# A helical minibinder against the molybdenum-pterin-binding protein MopA

A leucine in a surface loop of the molybdenum-pterin-binding protein MopA lay at the heart of this site, a hydrophobic landmark among glycines and basic side chains. The binder set against it was a helical miniprotein of 93 residues. All structures and binding changes described here were predicted by computation, and none was observed experimentally.

Target sequence: MGNHCKGLCNFTPKINKTKTMSSFTVKSRIWIESSKGIYLGYGKIALLEKISETGSINSAAKELGLSYKKAWKLIESMNAQSTSPLVKTETGGKGGGGTVVTKAGLKAIKAFNKLDKKCKKALAKEFKKLNF

Starting binder: SEEERRRAREELQDLRDDHIVAAMEQPPRTEEEGRERIEELRRKMMRAVREGLVSEEEVEQMLRELERKIVRNLKEDPEMAEMIRRVFREVRQ

Predicted structure:
């Protein structure tokens, strides 16, 4: 493309700013289901991330604005649908017990976020081809 | 009774929390859809008011808290957060 409009159609990129006031964007959201229902979604992933950061279901629930009971219900739902629990409580030694996101839980967070990012990138790429 | 009132508050809190989770997982696609969700929730809460189980002031506080919590969880999507704020303003009118 570079040559057939080179002298007349080519102008300095820094002065050719595209207006996007009426442009369209494509949006998407994902969730993963099992035969039992929704396994993972943005809410459950956010809960897992906060538990991993704080080490506490109660603290994670507070940061998301959820009751402890609701947070535990979400955890039970995920664990019931998983081969290995994503969250478990551990009996503590010194320092007391705590809540941990298991290796399976950390893997689920990473996998969900990677899938979401790839889907959004692919949709944006294909959307550009459609000339909306 | 006091036990009935306590259970009613717990049930309404659970319904409110469902909306927080839903906003993170599947936010409304339009202001109208958002309005319908919150109006339905408000109608359920107002049934509890008519039954003498909670006060109108408690319902209004629960709805204000719901708005704050949803908006806080949408910090990375300011356009959606602003739509949510508009939804709650409309329901309050």
């Amino acid at each position: 493309m570079g040559n057939h409009c080179k002298g007349l159609c080519n102008f300095t990129p820094k002065i050719n700013k595209t207006k996007t006031m009426s442009s369209f964007t494509v949006k998407s959201r994902i969730w993963i289901e099992s035969s039992k229902g929704i396994y993972l979604g943005y809410g459950k992933i956010a809960l897992l991330e906060k538990i991993s950061e704080t080490g506490s279901i109660n603290s994670a629930a507070k940061e998301l604005g959820l009751s402890y009971k609701k947070a535990w219900k979400l955890i039970e739902s995920m664990n019931a649908q998983s081969t290995s629990p994503l969250v478990k409580t551990e009996t503590g030694g010194k320092g007391g017990g705590g809540t941990v996101v298991t290796k399976a839980g950390l893997k689920a967070i990473k996998a969900f976020n990677k899938l979401d990012k790839k889907c959004k990138k692919a949709l944006a790429k294909e959307f550009k081809k459609l000339n909306f | 009774s006091e036990e009935e009132r306590r259970r009613a508050r717990e049930e309404l809190q659970d319904l409110r929390d469902d909306h927080i989770v839903a906003a993170m997982e599947q936010p409304p696609r339009t202001e109208e859809e958002g309005r319908e969700r919150i109006e339905e929730l408000r109608r359920k809460m107002m049934r509890a008011v008519r039954e003498g189980l909670v006060s109108e002031e408690e319902v209004e506080q629960m709805l204000r808290e719901l708005e704050r919590k949803i908006v806080r969880n949408l910090k990375e999507d300011p356009e959606m957060a602003e739509m949510i704020r508009r939804v709650f303003r409309e329901v309050r009118q």

That leucine was target Leu66, and the binder's first helix covered it with Asp17, Ile20 and Val21. The same helix offered Asp14 and Asp18 to target Lys70, and ended near target Arg29 and Gly43. The binder's third helix met target residues Glu63 to Gly65. Each mutant carried one replacement and was compared with its parent, the best design up to that point.

## The tip of helix 1 and the edge of helix 3

With binder Met24 changed to Leu, predicted binding dropped. Both residues, near the end of helix 1, lay against target Gly43 and hydrogen-bonded through their backbone to target Arg29. The contacts therefore did not explain the loss, though unbranched methionine may have fitted the surface more comfortably.

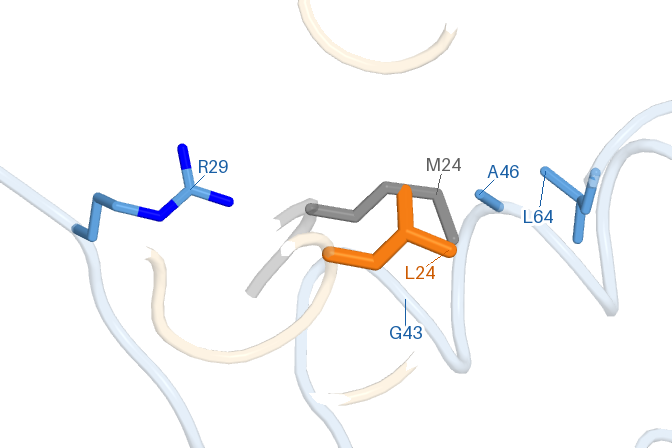
Binder Met24 to Leu, with the old side chain in gray, the new one in orange, and target Arg29, Gly43, Ala46 and Leu64 in blue. Here and below, any dashes link polar atoms that lie close in one sampled model; some don't hold up in repeat predictions, and the text doesn't count them.

The computed effect of binder Asn73 to Met was strongly unfavorable. From helix 3, the asparagine had rested on target Leu64 and hydrogen-bonded to its backbone, whereas the mutant could not be placed reliably. Methionine has no side-chain amide, so the missing bond was a likely cause.

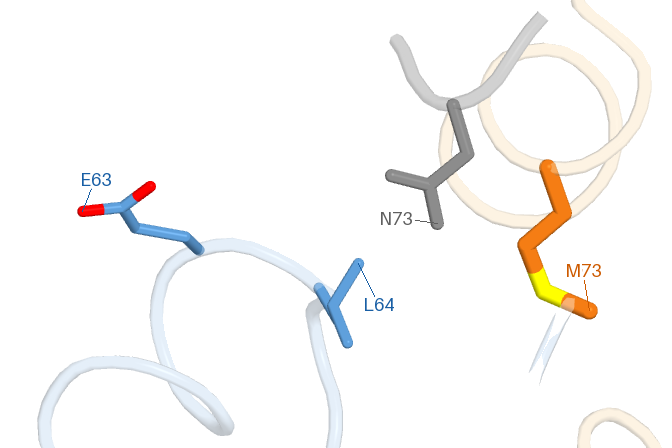
Binder Asn73 to Met, beside target Glu63 and Leu64.

According to the prediction, Glu25 to Met made the binder far worse at holding the target. At the tip of helix 1, the glutamate had lain across target Gly41 and Gly43, bonding to the backbone of target Lys44 while its own backbone engaged target Arg29. The mutant had no dependable binding mode, suggesting that similar length could not make up for the carboxylate.

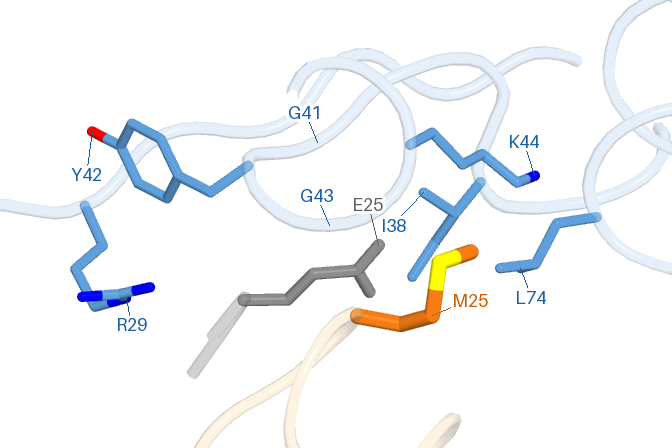
Binder Glu25 to Met, with target Arg29 and the Gly41 to Lys44 segment.

With binder Glu25 changed to Pro, modelled engagement fell far below the parent's, and the position on the target became uncertain. Proline offers no side-chain acceptor for the backbone of target Lys44, and its ring may also have distorted the end of the helix.

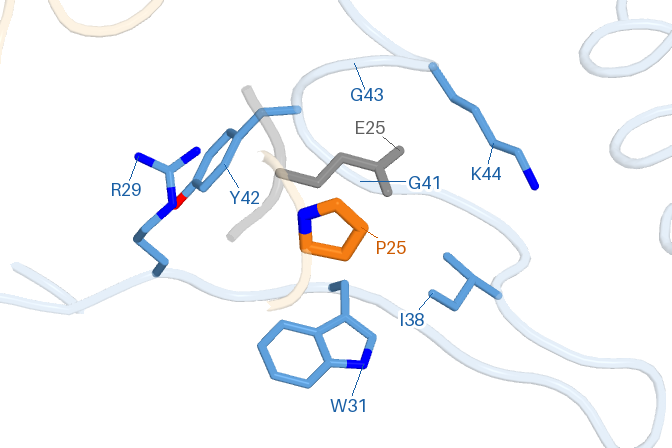
Binder Glu25 to Pro, near target Arg29, Trp31 and Gly41 to Lys44.

## Helix 1 across target Leu66 and Lys70

Ile20 to Phe left the binder much less sticky toward the target in the model. The isoleucine had sat against target Leu66, and the mutant found no convincing orientation. Since both side chains are hydrophobic, the trouble was probably the size and shape of the ring.

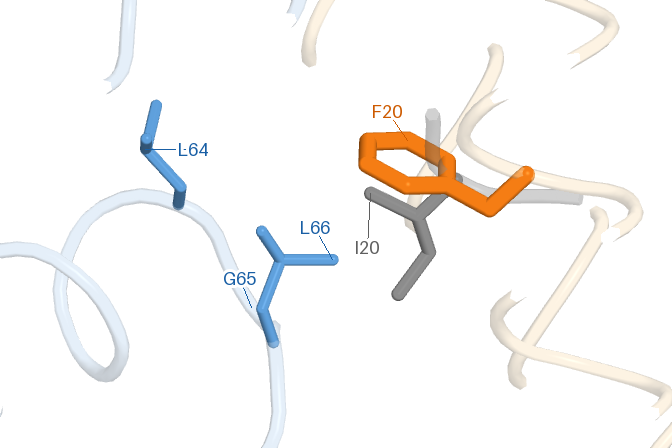
Binder Ile20 to Phe, opposite target Leu64, Gly65 and Leu66.

Predicted binding fell sharply on changing binder Asp17 to Val. The aspartate had nestled against target Leu66 and Lys70 and hydrogen-bonded to both the backbone and the side chain of target Ser67. Valine gave no trustworthy complex, presumably because it could supply neither bond.

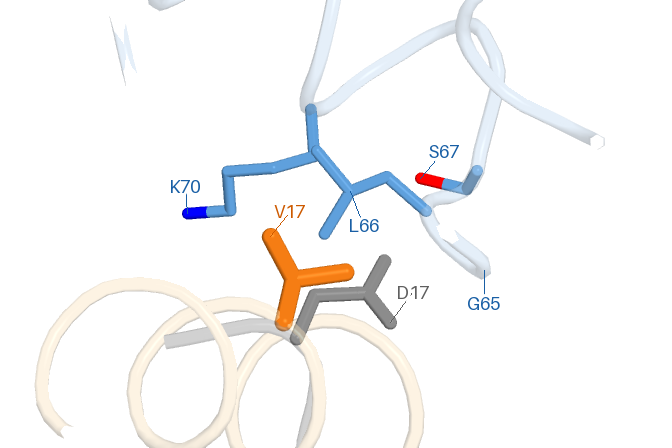
Binder Asp17 to Val, laid onto the parent's pose, with target Gly65, Leu66, Ser67 and Lys70.

The computed effect of binder Asp14 to Val was unfavorable. One turn earlier on helix 1, this aspartate had formed a salt bridge with target Lys70, while valine made no lasting contact. Losing a charge pair at the rim plausibly cost less than losing the bonds of binder Asp17.

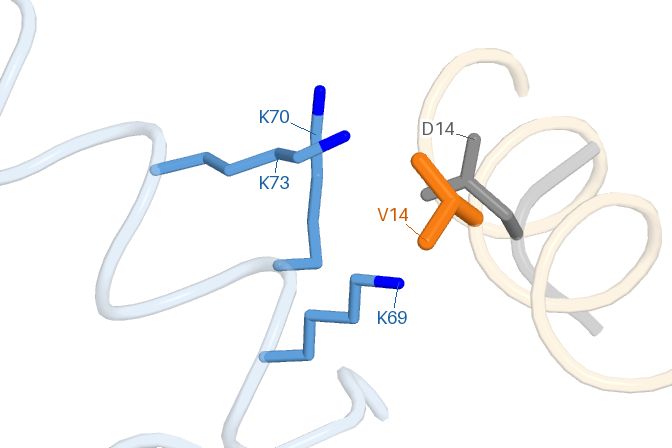
Binder Asp14 to Val, with target Lys69, Lys70 and Lys73.

## The target backbone from Gly41 to Lys44

By the prediction, Glu25 to Ala left the binder much worse at holding the target. The bond to the backbone of target Lys44 was no longer possible, and the complex was poorly defined. Alanine is small and comfortable in a helix, which pointed to the lost polar group more than to crowding.

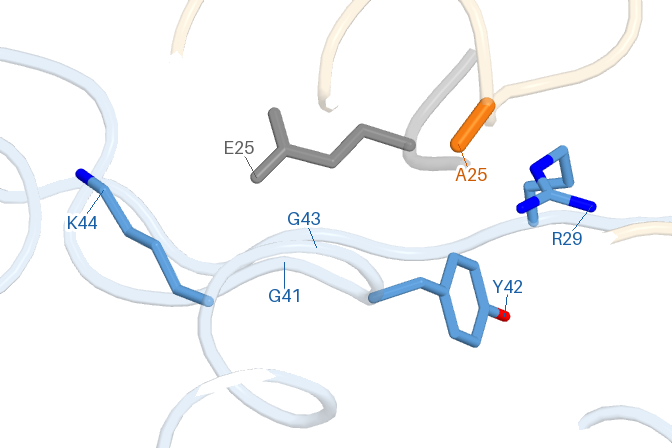
Binder Glu25 to Ala, superposed on the parent's pose, with target Arg29 and Gly41 to Lys44.

Binder Glu25 to Asp improved modelled engagement relative to the parent. The backbone bond to target Arg29 remained, while the side chain exchanged its earlier contacts for hydrogen bonds to the backbone of target Tyr42 and Gly43. These residues begin a helix, where free amide groups welcome a carboxylate, and the shorter acid probably capped them more neatly. This mutant became the parent.

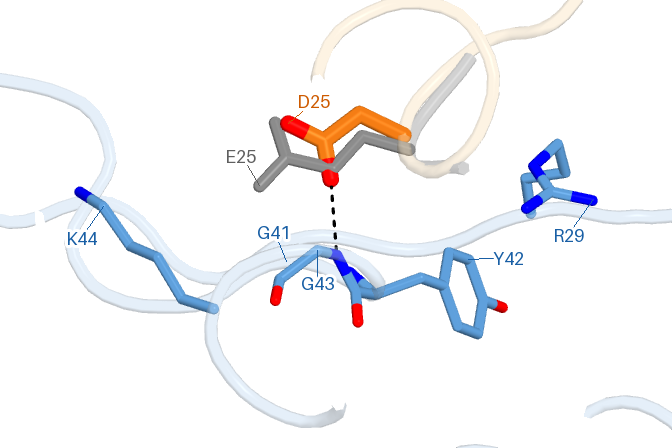
Binder Glu25 to Asp, with target Arg29, Gly41, Tyr42, Gly43 and Lys44.

Asp25 to Leu rendered the binder far less sticky in the calculation. Leucine branches much as aspartate does, but its side chain could not bond to target Tyr42 and Gly43, and no reliable arrangement emerged. Shape alone seemed insufficient here.

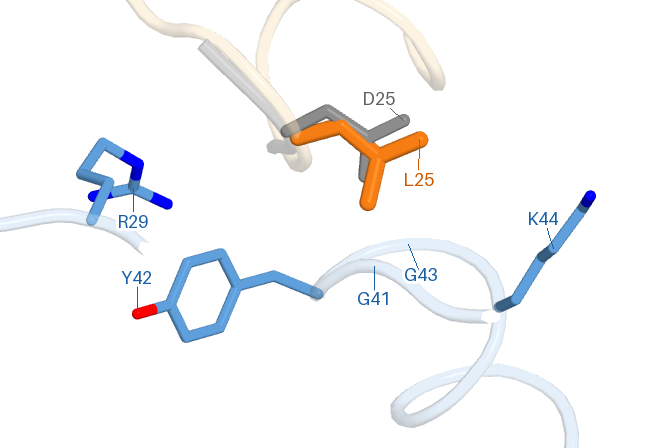
Binder Asp25 to Leu, laid onto the parent's pose, near target Arg29 and Gly41 to Lys44.

## Around the ends of helices 1 and 3

With binder Glu76 changed to Ile, predicted binding dropped steeply. Neither residue, in the loop after helix 3, kept any regular contact with the target, so the interface offered no explanation. An effect on the loop's conformation or the binder's charge was possible.

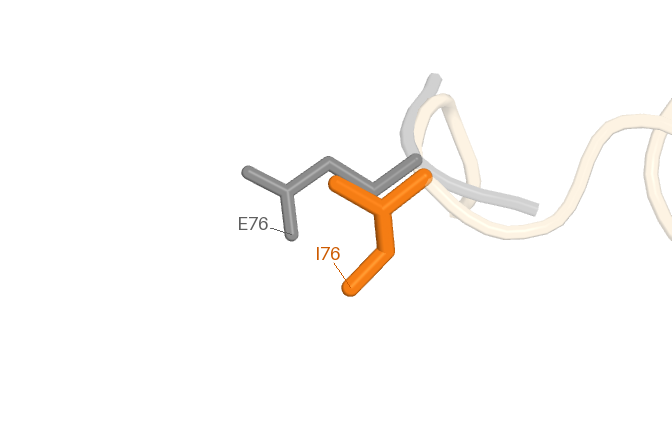
Binder Glu76 to Ile, with no target residue near enough to be drawn.

The computed effect of binder Met24 to Trp was very unfavorable. Tryptophan kept the contacts with target Arg29 and Gly43 and also reached target Leu64. Elsewhere, binder Asp25 settled against target Gly41, and binder Asp77 gained a salt bridge to target Lys27. These additions did not account for the loss, but together with the leucine mutant the result suggested a preference for a slender, flexible side chain.

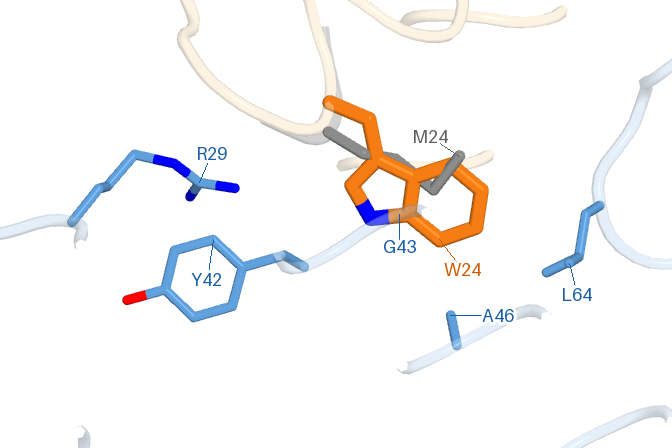
Binder Met24 to Trp, among target Arg29, Tyr42, Gly43, Ala46 and Leu64.

According to the prediction, Arg72 to Gln weakened the binder's hold. From helix 3, the arginine had hydrogen-bonded to the backbone of target Glu63, which glutamine only grazed, probably for lack of reach. Binder Ile20 picked up a contact with target Gly65, while binder Gln26 came away from target Trp31.

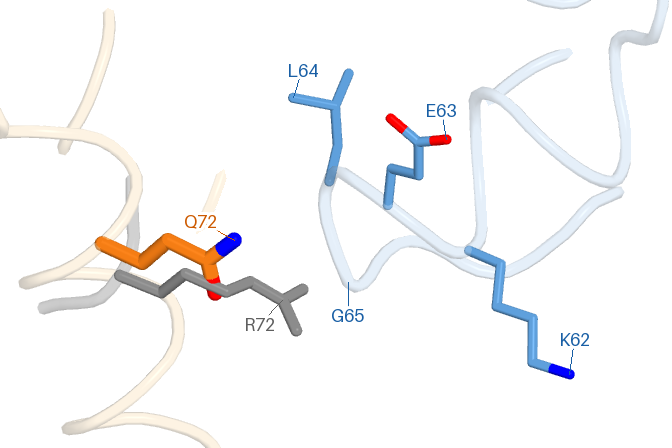
Binder Arg72 to Gln, beside target Lys62, Glu63, Leu64 and Gly65.

Binder Arg72 to Asp greatly reduced modelled engagement relative to the parent. The bond to target Glu63 vanished, and no persistent contact replaced it. Aspartate is shorter still than glutamine, and its charge would be expected to sit badly near a glutamate and the carbonyls that end a target helix.

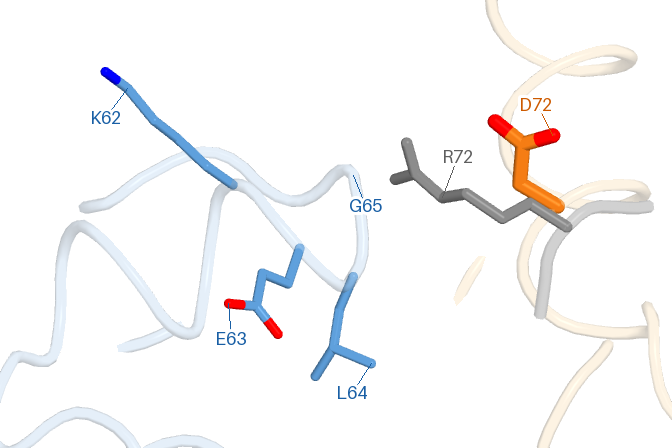
Binder Arg72 to Asp, with the target segment from Lys62 to Gly65.

In the model, Asp25 to Trp made the binder much less sticky. With a bulky indole replacing the acid that had bonded to target Tyr42 and Gly43, its placement was unresolved. As with the other nonpolar replacements here, the absent carboxylate was the simplest explanation.

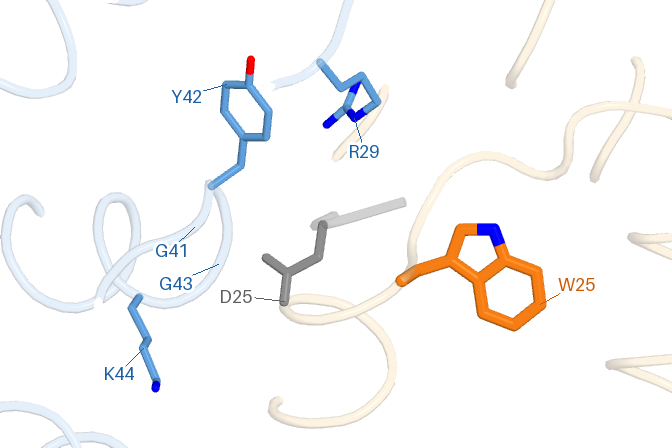
Binder Asp25 to Trp, superposed on the parent's pose, with target Arg29 and Gly41 to Lys44.

## The rim near target Ser67 and Lys27

Predicted binding declined on changing binder Gln13 to Asn. The glutamine, on helix 1, had only brushed target Ser67, and the shorter amide kept no consistent contact. Reach may have mattered, although so faint a contact was thin evidence.

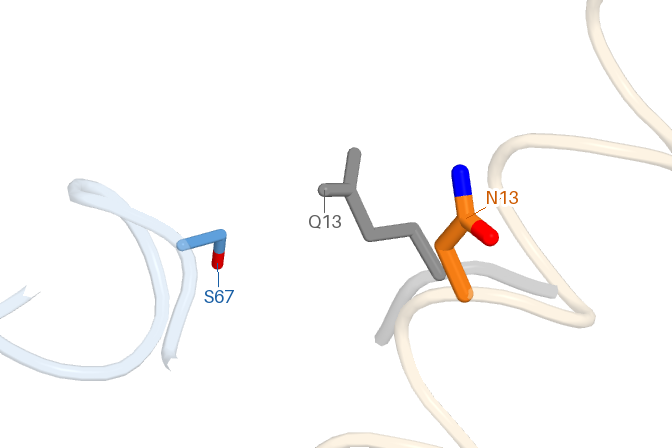
Binder Gln13 to Asn, near target Ser67.

The computed effect of binder Asp77 to Pro was about neutral. This loop position lost its marginal contact with target Lys27. Meanwhile, binder Glu76 gained a salt bridge to target Arg29, and binder Gln26 parted from target Trp31. The changes may have offset one another, and the parent was retained.

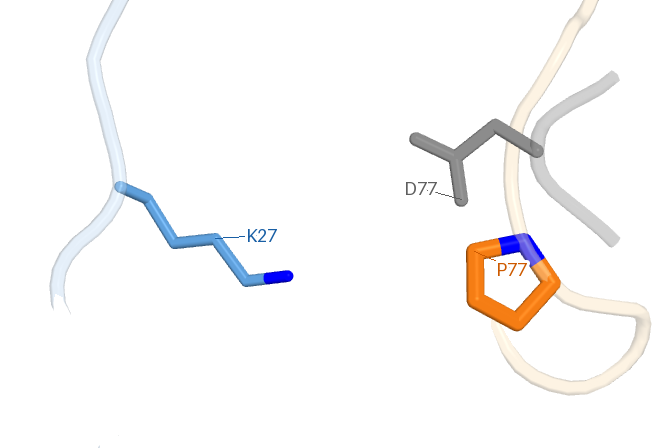
Binder Asp77 to Pro, near target Lys27.

## The surface between target Gly43, Leu66 and Leu74

According to the prediction, Val21 to Met made the binder better at holding the target. Valine had touched only target Leu66, whereas methionine extended from helix 1 to target Gly43 and Leu74 as well, probably filling the nonpolar space more completely. Binder Gln13 also settled onto target Ser67. The gain came despite the loss of binder Asp14's salt bridge to target Lys70 and binder Gln26's contact with target Trp31, and the replacement was kept.

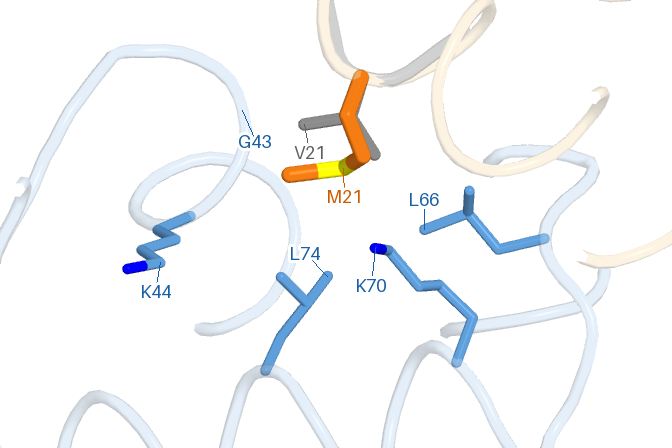
Binder Val21 to Met, with target Gly43, Lys44, Leu66, Lys70 and Leu74.

## The interface as a whole

The best design combined Glu25 to Asp with Val21 to Met. It was predicted to bind far better than the starting binder, and its interface was modelled with confidence.

Final binder: SEEERRRAREELQDLRDDHIMAAMDQPPRTEEEGRERIEELRRKMMRAVREGLVSEEEVEQMLRELERKIVRNLKEDPEMAEMIRRVFREVRQ

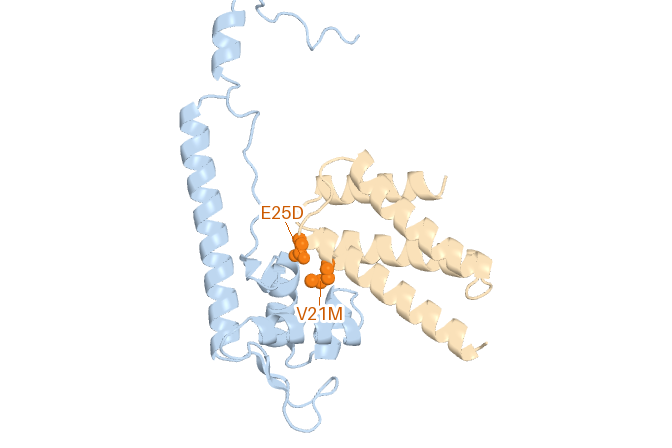
The final complex, with the target in pale blue, the binder in pale orange, and the replaced side chains, binder Met21 and Asp25, as orange spheres.

The predictions favored a closely fitted hydrophobic center: binder Ile20 on target Gly65 and Leu66, binder Met21 spanning target Gly43, Leu66 and Leu74, and binder Met24 on target Gly43. Around it they favored polar side chains that bonded to the target's backbone. These were binder Asp17 at target Ser67, binder Asp25 at target Tyr42 and Gly43, binder Arg72 at target Lys62 and Glu63, and binder Asn73 at target Leu64. Binder Asp18 kept its salt bridge to target Lys70, though it was never varied.

On the binder, the predictions argued against nonpolar residues at 17, 25 or 73, large aromatic rings at 20 or 24, leucine at 24, and shorter or acidic residues at 72. They also preferred Gln13, Asp14 and Glu76 to the single alternative tried at each. Overall, they favored a short acid at the start of the target helix, a long, flexible hydrophobe reaching target Leu66 and Leu74, and hydrogen-bond donors along the target backbone from Lys62 to Leu64.